# Minibinder edits against an Rrf2 family transcriptional regulator

The binder covers a patch of helix and loop formed by the target's N-terminal segment and a second stretch further along the chain. The target is an Rrf2 family transcriptional regulator from unclassified Chloroflexota, and the binder is a 75-residue minibinder.

Target sequence: MRISTKGEYGIRAMLDLAHHYGEGYIQSSDIAERHQIPENYLCQLLITLRKAGLIRSRRGPQGGHMLSRPPEQISMAAVVIALEGPVAPMSCAQEGIVHDCHLGEACAVREVWLQITEATEKILEETSFRSLLQREKEGLAIRN

Starting binder: GSEEEYDRQERALLDLMMRAERNKKADPERARKSAEYRALARALADFFPEDTELGRIARQLLAFYENGDDSFFDF

The two are predicted to dock like this:
């Protein structure tokens, strides 16, 4: 269960927009520079996030991007689903395919993988971008 | 595995994208060998399918290094 570079960069972009929520539109070039993301790639991610309804975008010199709603109303799960799509099942648990060569052991291992998947999805669903901002503030306070 | 190979190729493409953006900004001196970057862009374009985001980006970079096509920078 690992997040791709696409997901990682998209979460960084969303967190940057959460930091600036209420400050108006944020330009992609500023996000790209702050987070060391190629701007072409970032712009592709932002299109996906806009299509998913997670951000708003505006053209022009005063334009840019902003969260479509407050950070507490956007879960980490919503961003991961938008960028990664549905989580692929284990190879042995793909829909409509029965893994029958070693049913006993494969079934037990698949059950554990399913439990891990469900736990991961729950954590992502319960983690808002407000929660992520709070965790960052607590981390910075500890270091200081 | 194939996941590790995909990650390596993805990072190489992202690095090439960053380099192309930097070179366009700093440019006109093509101190780097364009043949080297063209070969890398071609390898990446061969690796990523044409109908994917990364495949389209790799082909835009290839066009930049082959022909001076600036479409990669029009985002």
């Amino acid at each position: 269960m690992r997040i791709s570079t696409k997901g990682e960069y998209g979460i960084r972009a969303m967190l940057d927009l959460a930091h600036h929520y209420g400050e108006g539109y944020i330009q992609s070039s500023d996000i790209a520079e702050r987070h060391q993301i190629p701007e072409n790639y970032l712009c592709q991610l932002l299109i996906t996030l806009r299509k998913a309804g997670l951000i708003r975008s505006r053209r022009g010199p005063q334009g840019g991007h902003m969260l479509s709603r407050p950070p507490e109303q956007i879960s980490m799960a919503a961003v991961v689903i938008a960028l990664e799509g549905p989580v692929a099942p284990m190879s042995c648990a793909q829909e409509g395919i029965v893994h029958d060569c070693h049913l006993g052991e494969a079934c037990a291992v698949r059950e554990v993988w399913l439990q891990i998947t469900e736990a991961t999805e729950k954590i992502l669903e319960e983690t808002s971008f407000r929660s992520l901002l709070q965790r960052e503030k607590e981390g910075l306070a500890i270091r200081n | 595995g194939s996941e590790e190979e995909y990650d390596r190729q993805e990072r190489a493409l992202l690095d090439l994208m960053m380099r192309a953006e930097r070179n366009k900004k700093a440019d006109p001196e093509r101190a780097r060998k364009s043949a080297e970057y063209r070969a890398l862009a071609r390898a990446l374009a061969d690796f990523f399918p044409e109908d994917t985001e990364l495949g389209r980006i790799a082909r835009q970079l290839l066009a930049f290094y082959e022909n001076g096509d600036d479409s990669f920078f029009d985002f």

At the start, binder helix 1 lies across target T5, Y9, P38 and Y41, helix 4 reaches K6 and Y41, and the C-terminal loop rests on E39, N40 and C43. All structures and binding outcomes here are computed, not measured. Each variant is made from the parent, the best design so far, and compared with it.

(1) E10K and M17R put positive charges on binder helix 1, where E10 touches target T5 and hydrogen-bonds to Y41, and M17 lies against target P38 and Y41. The modelled interaction gets far weaker, and the parent stays. No reliable pose emerges, and either the charge reversal or the loss of nonpolar packing could be responsible.

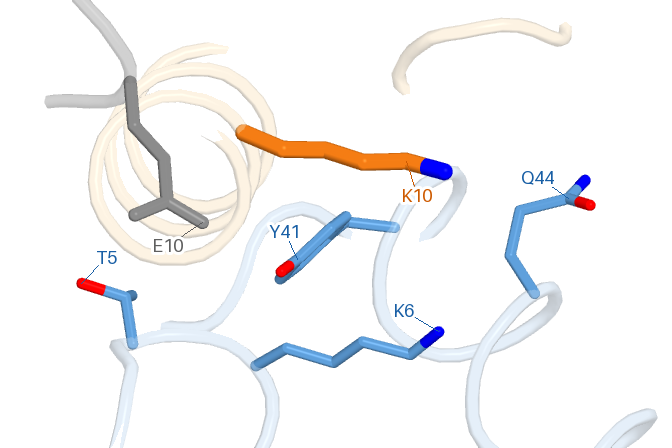
E10K is laid onto the parent's pose near target T5, K6, Y41 and Q44, with the old side chain gray, the new one orange and target residues blue. Throughout, dashed lines are the polar contacts of just the one model drawn; the discussion ignores those that don't recur across predictions.

(2) L14V shortens a binder side chain that sits against target T5, Y9, P38 and Y41. The modelled interaction strengthens, and this variant becomes the parent. V14 gives up only T5, while binder D7 now touches target S4 and hydrogen-bonds to the backbone and side chain of T5. The smaller residue may let the helix settle differently.

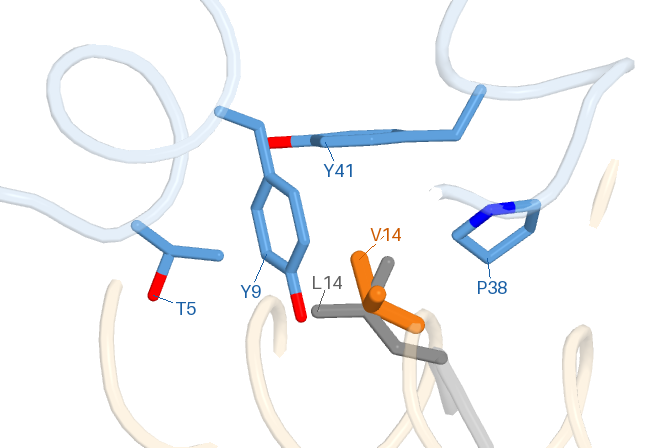
L14V is shown among target T5, Y9, P38 and Y41.

(3) E10I and E21R replace two binder glutamates. E10 touches target T5 and hydrogen-bonds to Y41, while E21 rests on target P38 and hydrogen-bonds to the E39 backbone. Predicted binding is much weaker, and both edits are dropped. The binder cannot be placed with confidence, perhaps because neither new side chain can accept those hydrogen bonds.

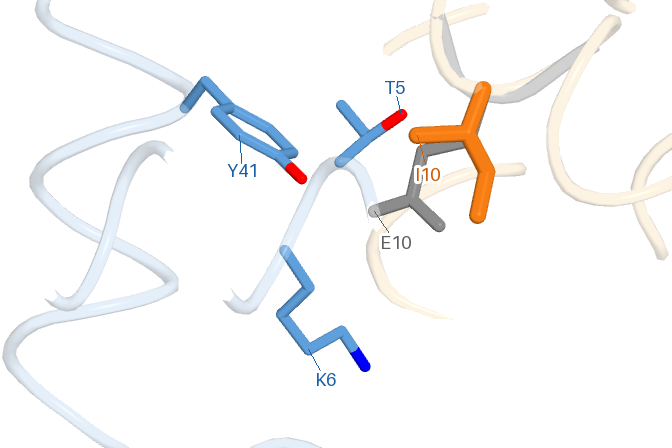
E10I is overlaid on the parent's pose beside target T5, K6 and Y41.

(4) E21D keeps the charge but shortens the binder side chain that reaches target P38 and the E39 backbone. This weakens the modelled interaction, so E21 stays. D21 only grazes P38 and loses the hydrogen bond, although binder M17 gains contact with target N40. Aspartate is probably too short to reach the backbone.

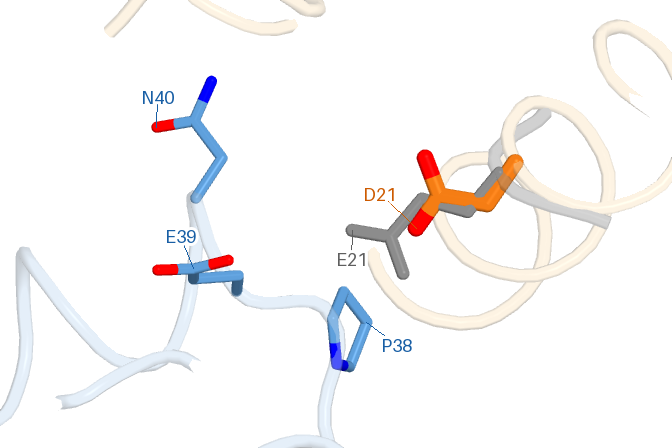
E21D appears with target P38, E39 and N40.

(5) R11I and F75L come together. Binder R11 hydrogen-bonds to target T5 and Y9 and forms a salt bridge with E8, and binder F75 lies on target E39, N40 and C43. A far weaker modelled interaction rules out the pair. There is no dependable pose, and the loss of arginine's polar contacts or of the aromatic ring could each matter.

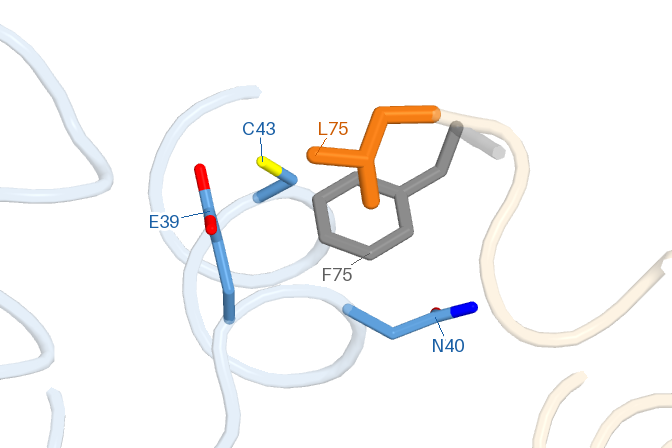
F75L is shown beside target E39, N40 and C43.

(6) E10K and R11F alter neighbours on the binder, the first contacting target T5 and Y41, the second target T5, E8 and Y9. The modelled interaction weakens sharply, and neither is kept. No convincing placement is found, plausibly because the hydrogen bonds and salt bridge in this polar area are disrupted together.

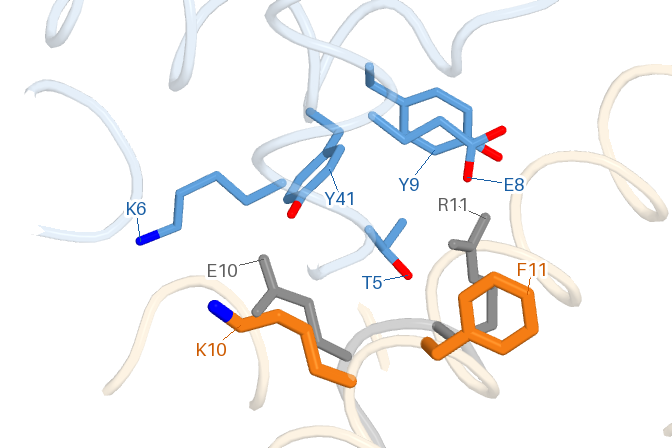
E10K and R11F appear with target T5, K6, E8, Y9 and Y41.

(7) E10D and E21D shorten the binder acids that hydrogen-bond to target Y41 and the E39 backbone, respectively. Predicted binding falls far below that of the parent, which stays. The pose is uncertain. Since E21D alone costs less, side-chain length probably matters at position 10 too.

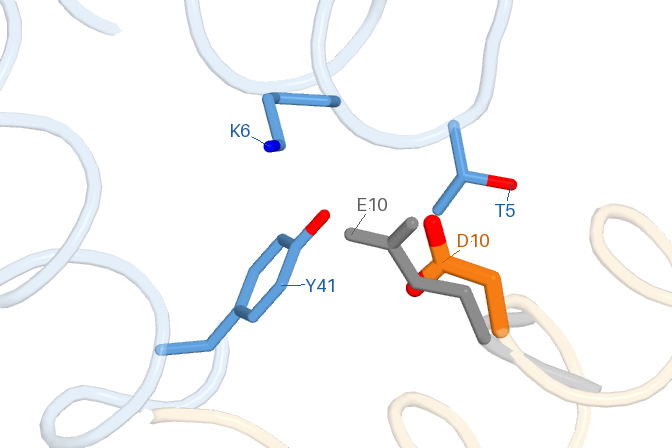
E10D is laid onto the parent's pose near target T5, K6 and Y41.

(8) M18A trims a binder methionine that covers target Q36, I37 and P38. The modelled interaction gets weaker, and the edit is discarded. A18 keeps only a faint contact with P38, suggesting that a long side chain is needed to reach across this target loop.

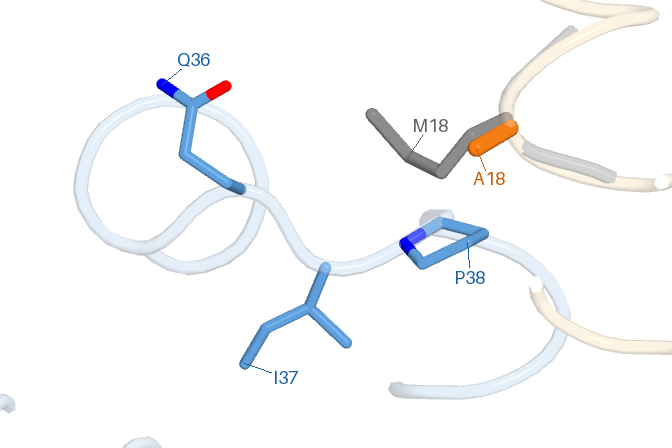
M18A is shown against target Q36, I37 and P38.

(9) V14L restores leucine where binder V14 touches target Y9, P38 and Y41, and D74R reverses a binder loop charge with no stable target contact. The result is a much weaker modelled interaction, so the parent stands. L14 regains target T5 and binder E53 forms a salt bridge with target K6, but binder D7 loses target S4 and T5. Undoing variant 2 likely explains part of the drop; the contacts do not explain any further cost of D74R.

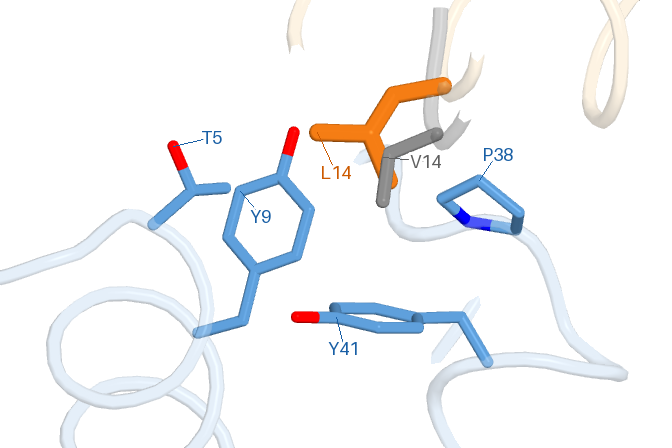
V14L appears among target T5, Y9, P38 and Y41.

(10) V14L is now paired with M18D. Binder V14 meets target Y9, P38 and Y41, and binder M18 meets target Q36, I37 and P38. The modelled interaction weakens greatly, and the pair is set aside. No trustworthy pose results. A short, charged residue probably suits the target loop poorly, adding to the cost of reversing variant 2.

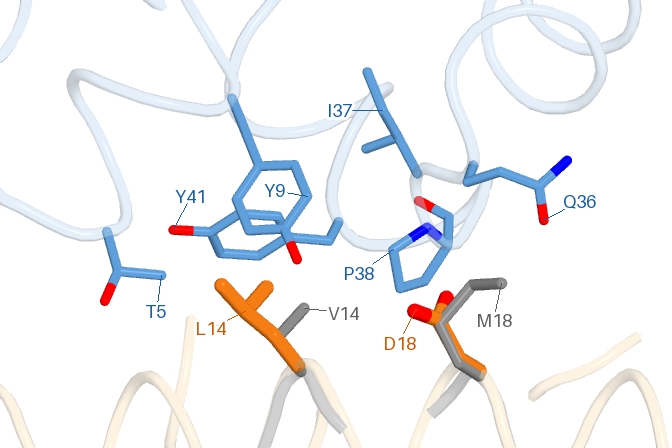
V14L and M18D are overlaid on the parent's pose with target T5, Y9, Q36, I37, P38 and Y41.

(11) D7E lengthens the binder acid that touches target S4 and hydrogen-bonds to T5, while M18D replaces the methionine over target Q36, I37 and P38. Predicted binding is weaker, and the parent is retained. E7 preserves the contacts of D7, but D18 hardly reaches P38. As with M18A, lost packing is the likelier cause.

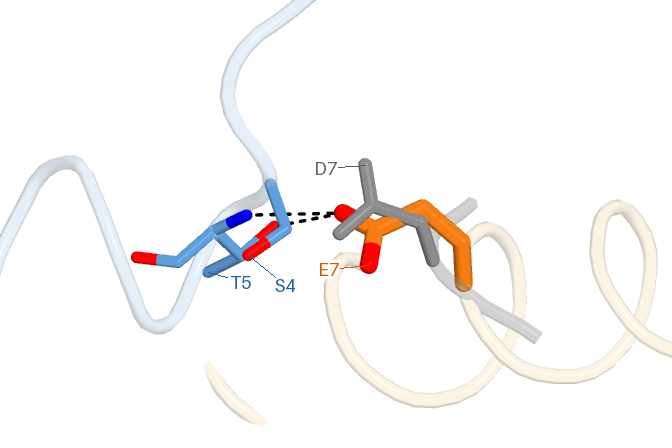
D7E is shown beside target S4 and T5.

(12) D7E comes with E21A, changing the binder acids that hydrogen-bond to target T5 and the E39 backbone, respectively. The modelled interaction becomes far weaker, and neither edit carries forward. The binder has no reliable placement. Because E7 keeps its contacts in variant 11, suspicion falls on removing the carboxylate at position 21, though E21A is not tested alone.

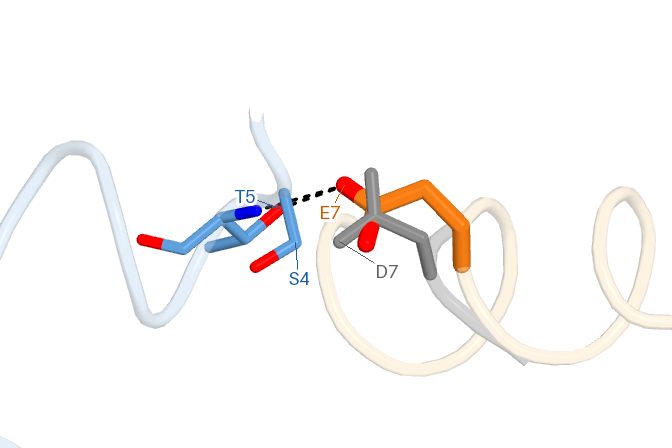
D7E appears with target S4 and T5.

(13) V14L is combined with I57F. Binder V14 touches target Y9, P38 and Y41, and I57, on binder helix 4, touches target N40. The modelled interaction gets stronger, making this the parent. F57 spreads over target N40, Y41 and Q44, and L14 regains T5. Binder E21 adds contact with target E39 and a hydrogen bond to the N40 backbone, while binder D7 loses target S4 and T5. This design differs from the start only by I57F, so that edit earns the credit, probably because the ring covers more of the target helix.

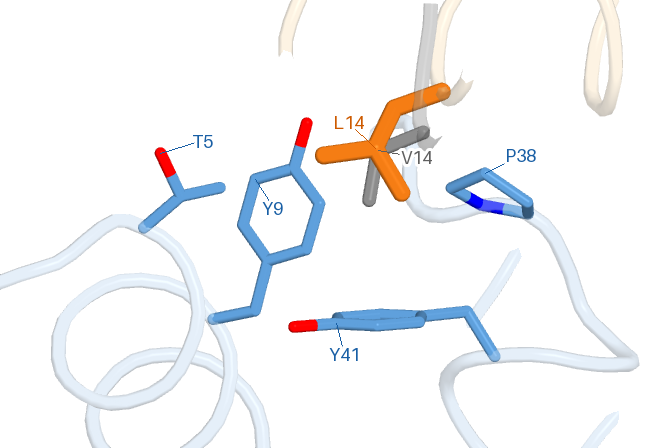
V14L is shown with target T5, Y9, P38 and Y41.

(14) E21K reverses the binder charge at target P38 and the E39 and N40 backbone, and L54H replaces a binder leucine that just brushes target Y41. With a far weaker modelled interaction, the variant is dropped. K21 forms a salt bridge with target E39, H54 lies against Y41, and binder M17 shifts from target Y41 to N40. The salt bridge seems not to repay the lost backbone hydrogen bonds, though L54H may also contribute.

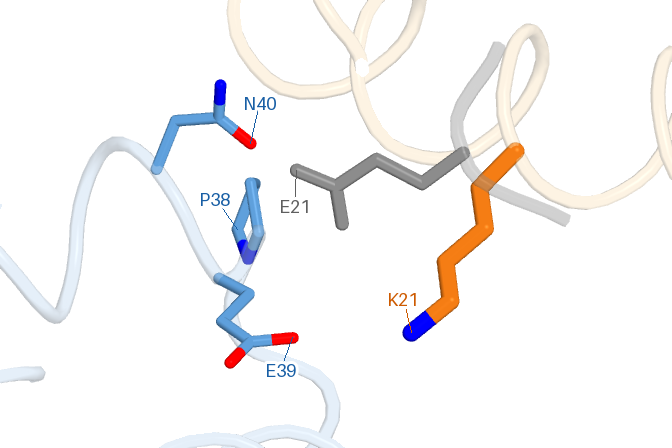
E21K appears beside target P38, E39 and N40.

(15) R30Q changes a binder helix 2 residue with no lasting target contact, and F72Y adds a hydroxyl to a binder loop residue that touches target N40 and hydrogen-bonds to it through its own backbone. Predicted binding strengthens, and both edits enter the parent. Y72 keeps the same contacts and Q30 gains none, while binder L14 loses target T5 and binder M17 loses target Y41. These contacts do not explain the gain, and neither edit can be credited alone.

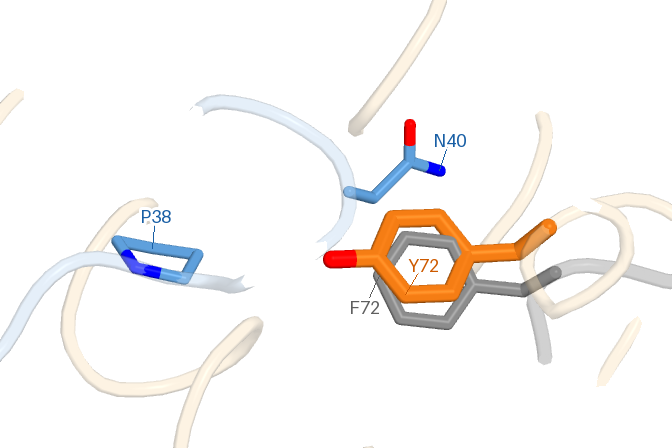
F72Y is shown near target P38 and N40.

(16) F57M swaps the binder ring on target N40 and Y41 for a flexible side chain. The modelled interaction is about the same, so F57 stays. M57 touches target N40, Y41 and Q44, and binder L14, E53 and L54 pick up target T5, Q44 and Y41, respectively. Nonpolar reach appears to matter more here than aromaticity.

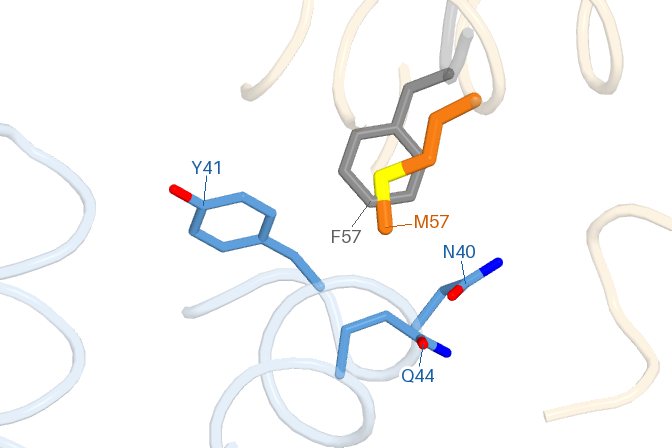
F57M appears against target N40, Y41 and Q44.

(17) F75Y adds a hydroxyl to the binder ring lying on target E39, N40 and C43. Predicted binding is essentially unchanged, and the parent is kept. Y75 makes the same contacts, and binder F57 gains target Q44. The ring probably does the packing, with the hydroxyl merely tolerated.

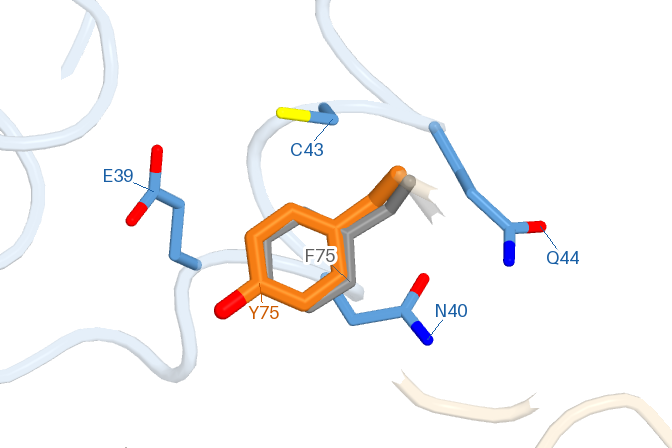
F75Y is shown with target E39, N40, C43 and Q44.

The best design is variant 15, which carries R30Q, I57F and F72Y relative to the start. Its modelled interaction is far stronger than the starting binder's, and its interface is predicted with confidence.

Final binder: GSEEEYDRQERALLDLMMRAERNKKADPEQARKSAEYRALARALADFFPEDTELGRFARQLLAFYENGDDSYFDF

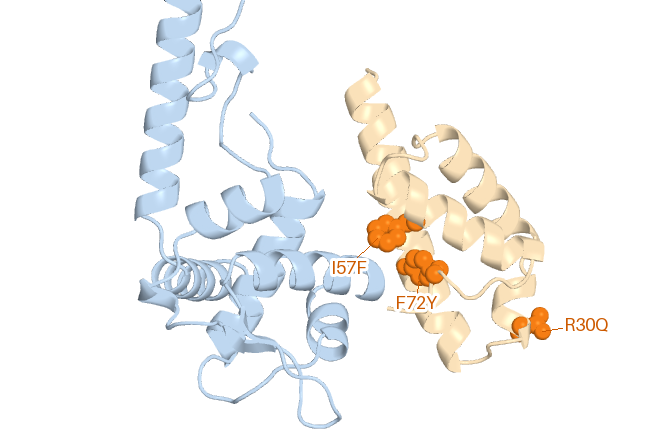
The final complex has the target in pale blue, the binder in pale orange and side chains that differ from the start as orange spheres.

Against this target, the predictions favor nonpolar cover around target P38 and Y41, bordered by acids long enough to make hydrogen bonds. On binder helix 1, that means leucine or valine at 14, methionine at 18, and glutamate at 21 reaching the backbone of target E39 and N40. Keeping binder E10, R11 and M17 is also favored, although these are changed only in paired edits. Along the target helix from E39 to Q44, the predictions favor phenylalanine or methionine at binder position 57, phenylalanine or tyrosine at 75, and Y72 together with Q30. They disfavor short side chains at 18, and shortened acids or positive charges at 10 and 21, even when a salt bridge to target E39 results.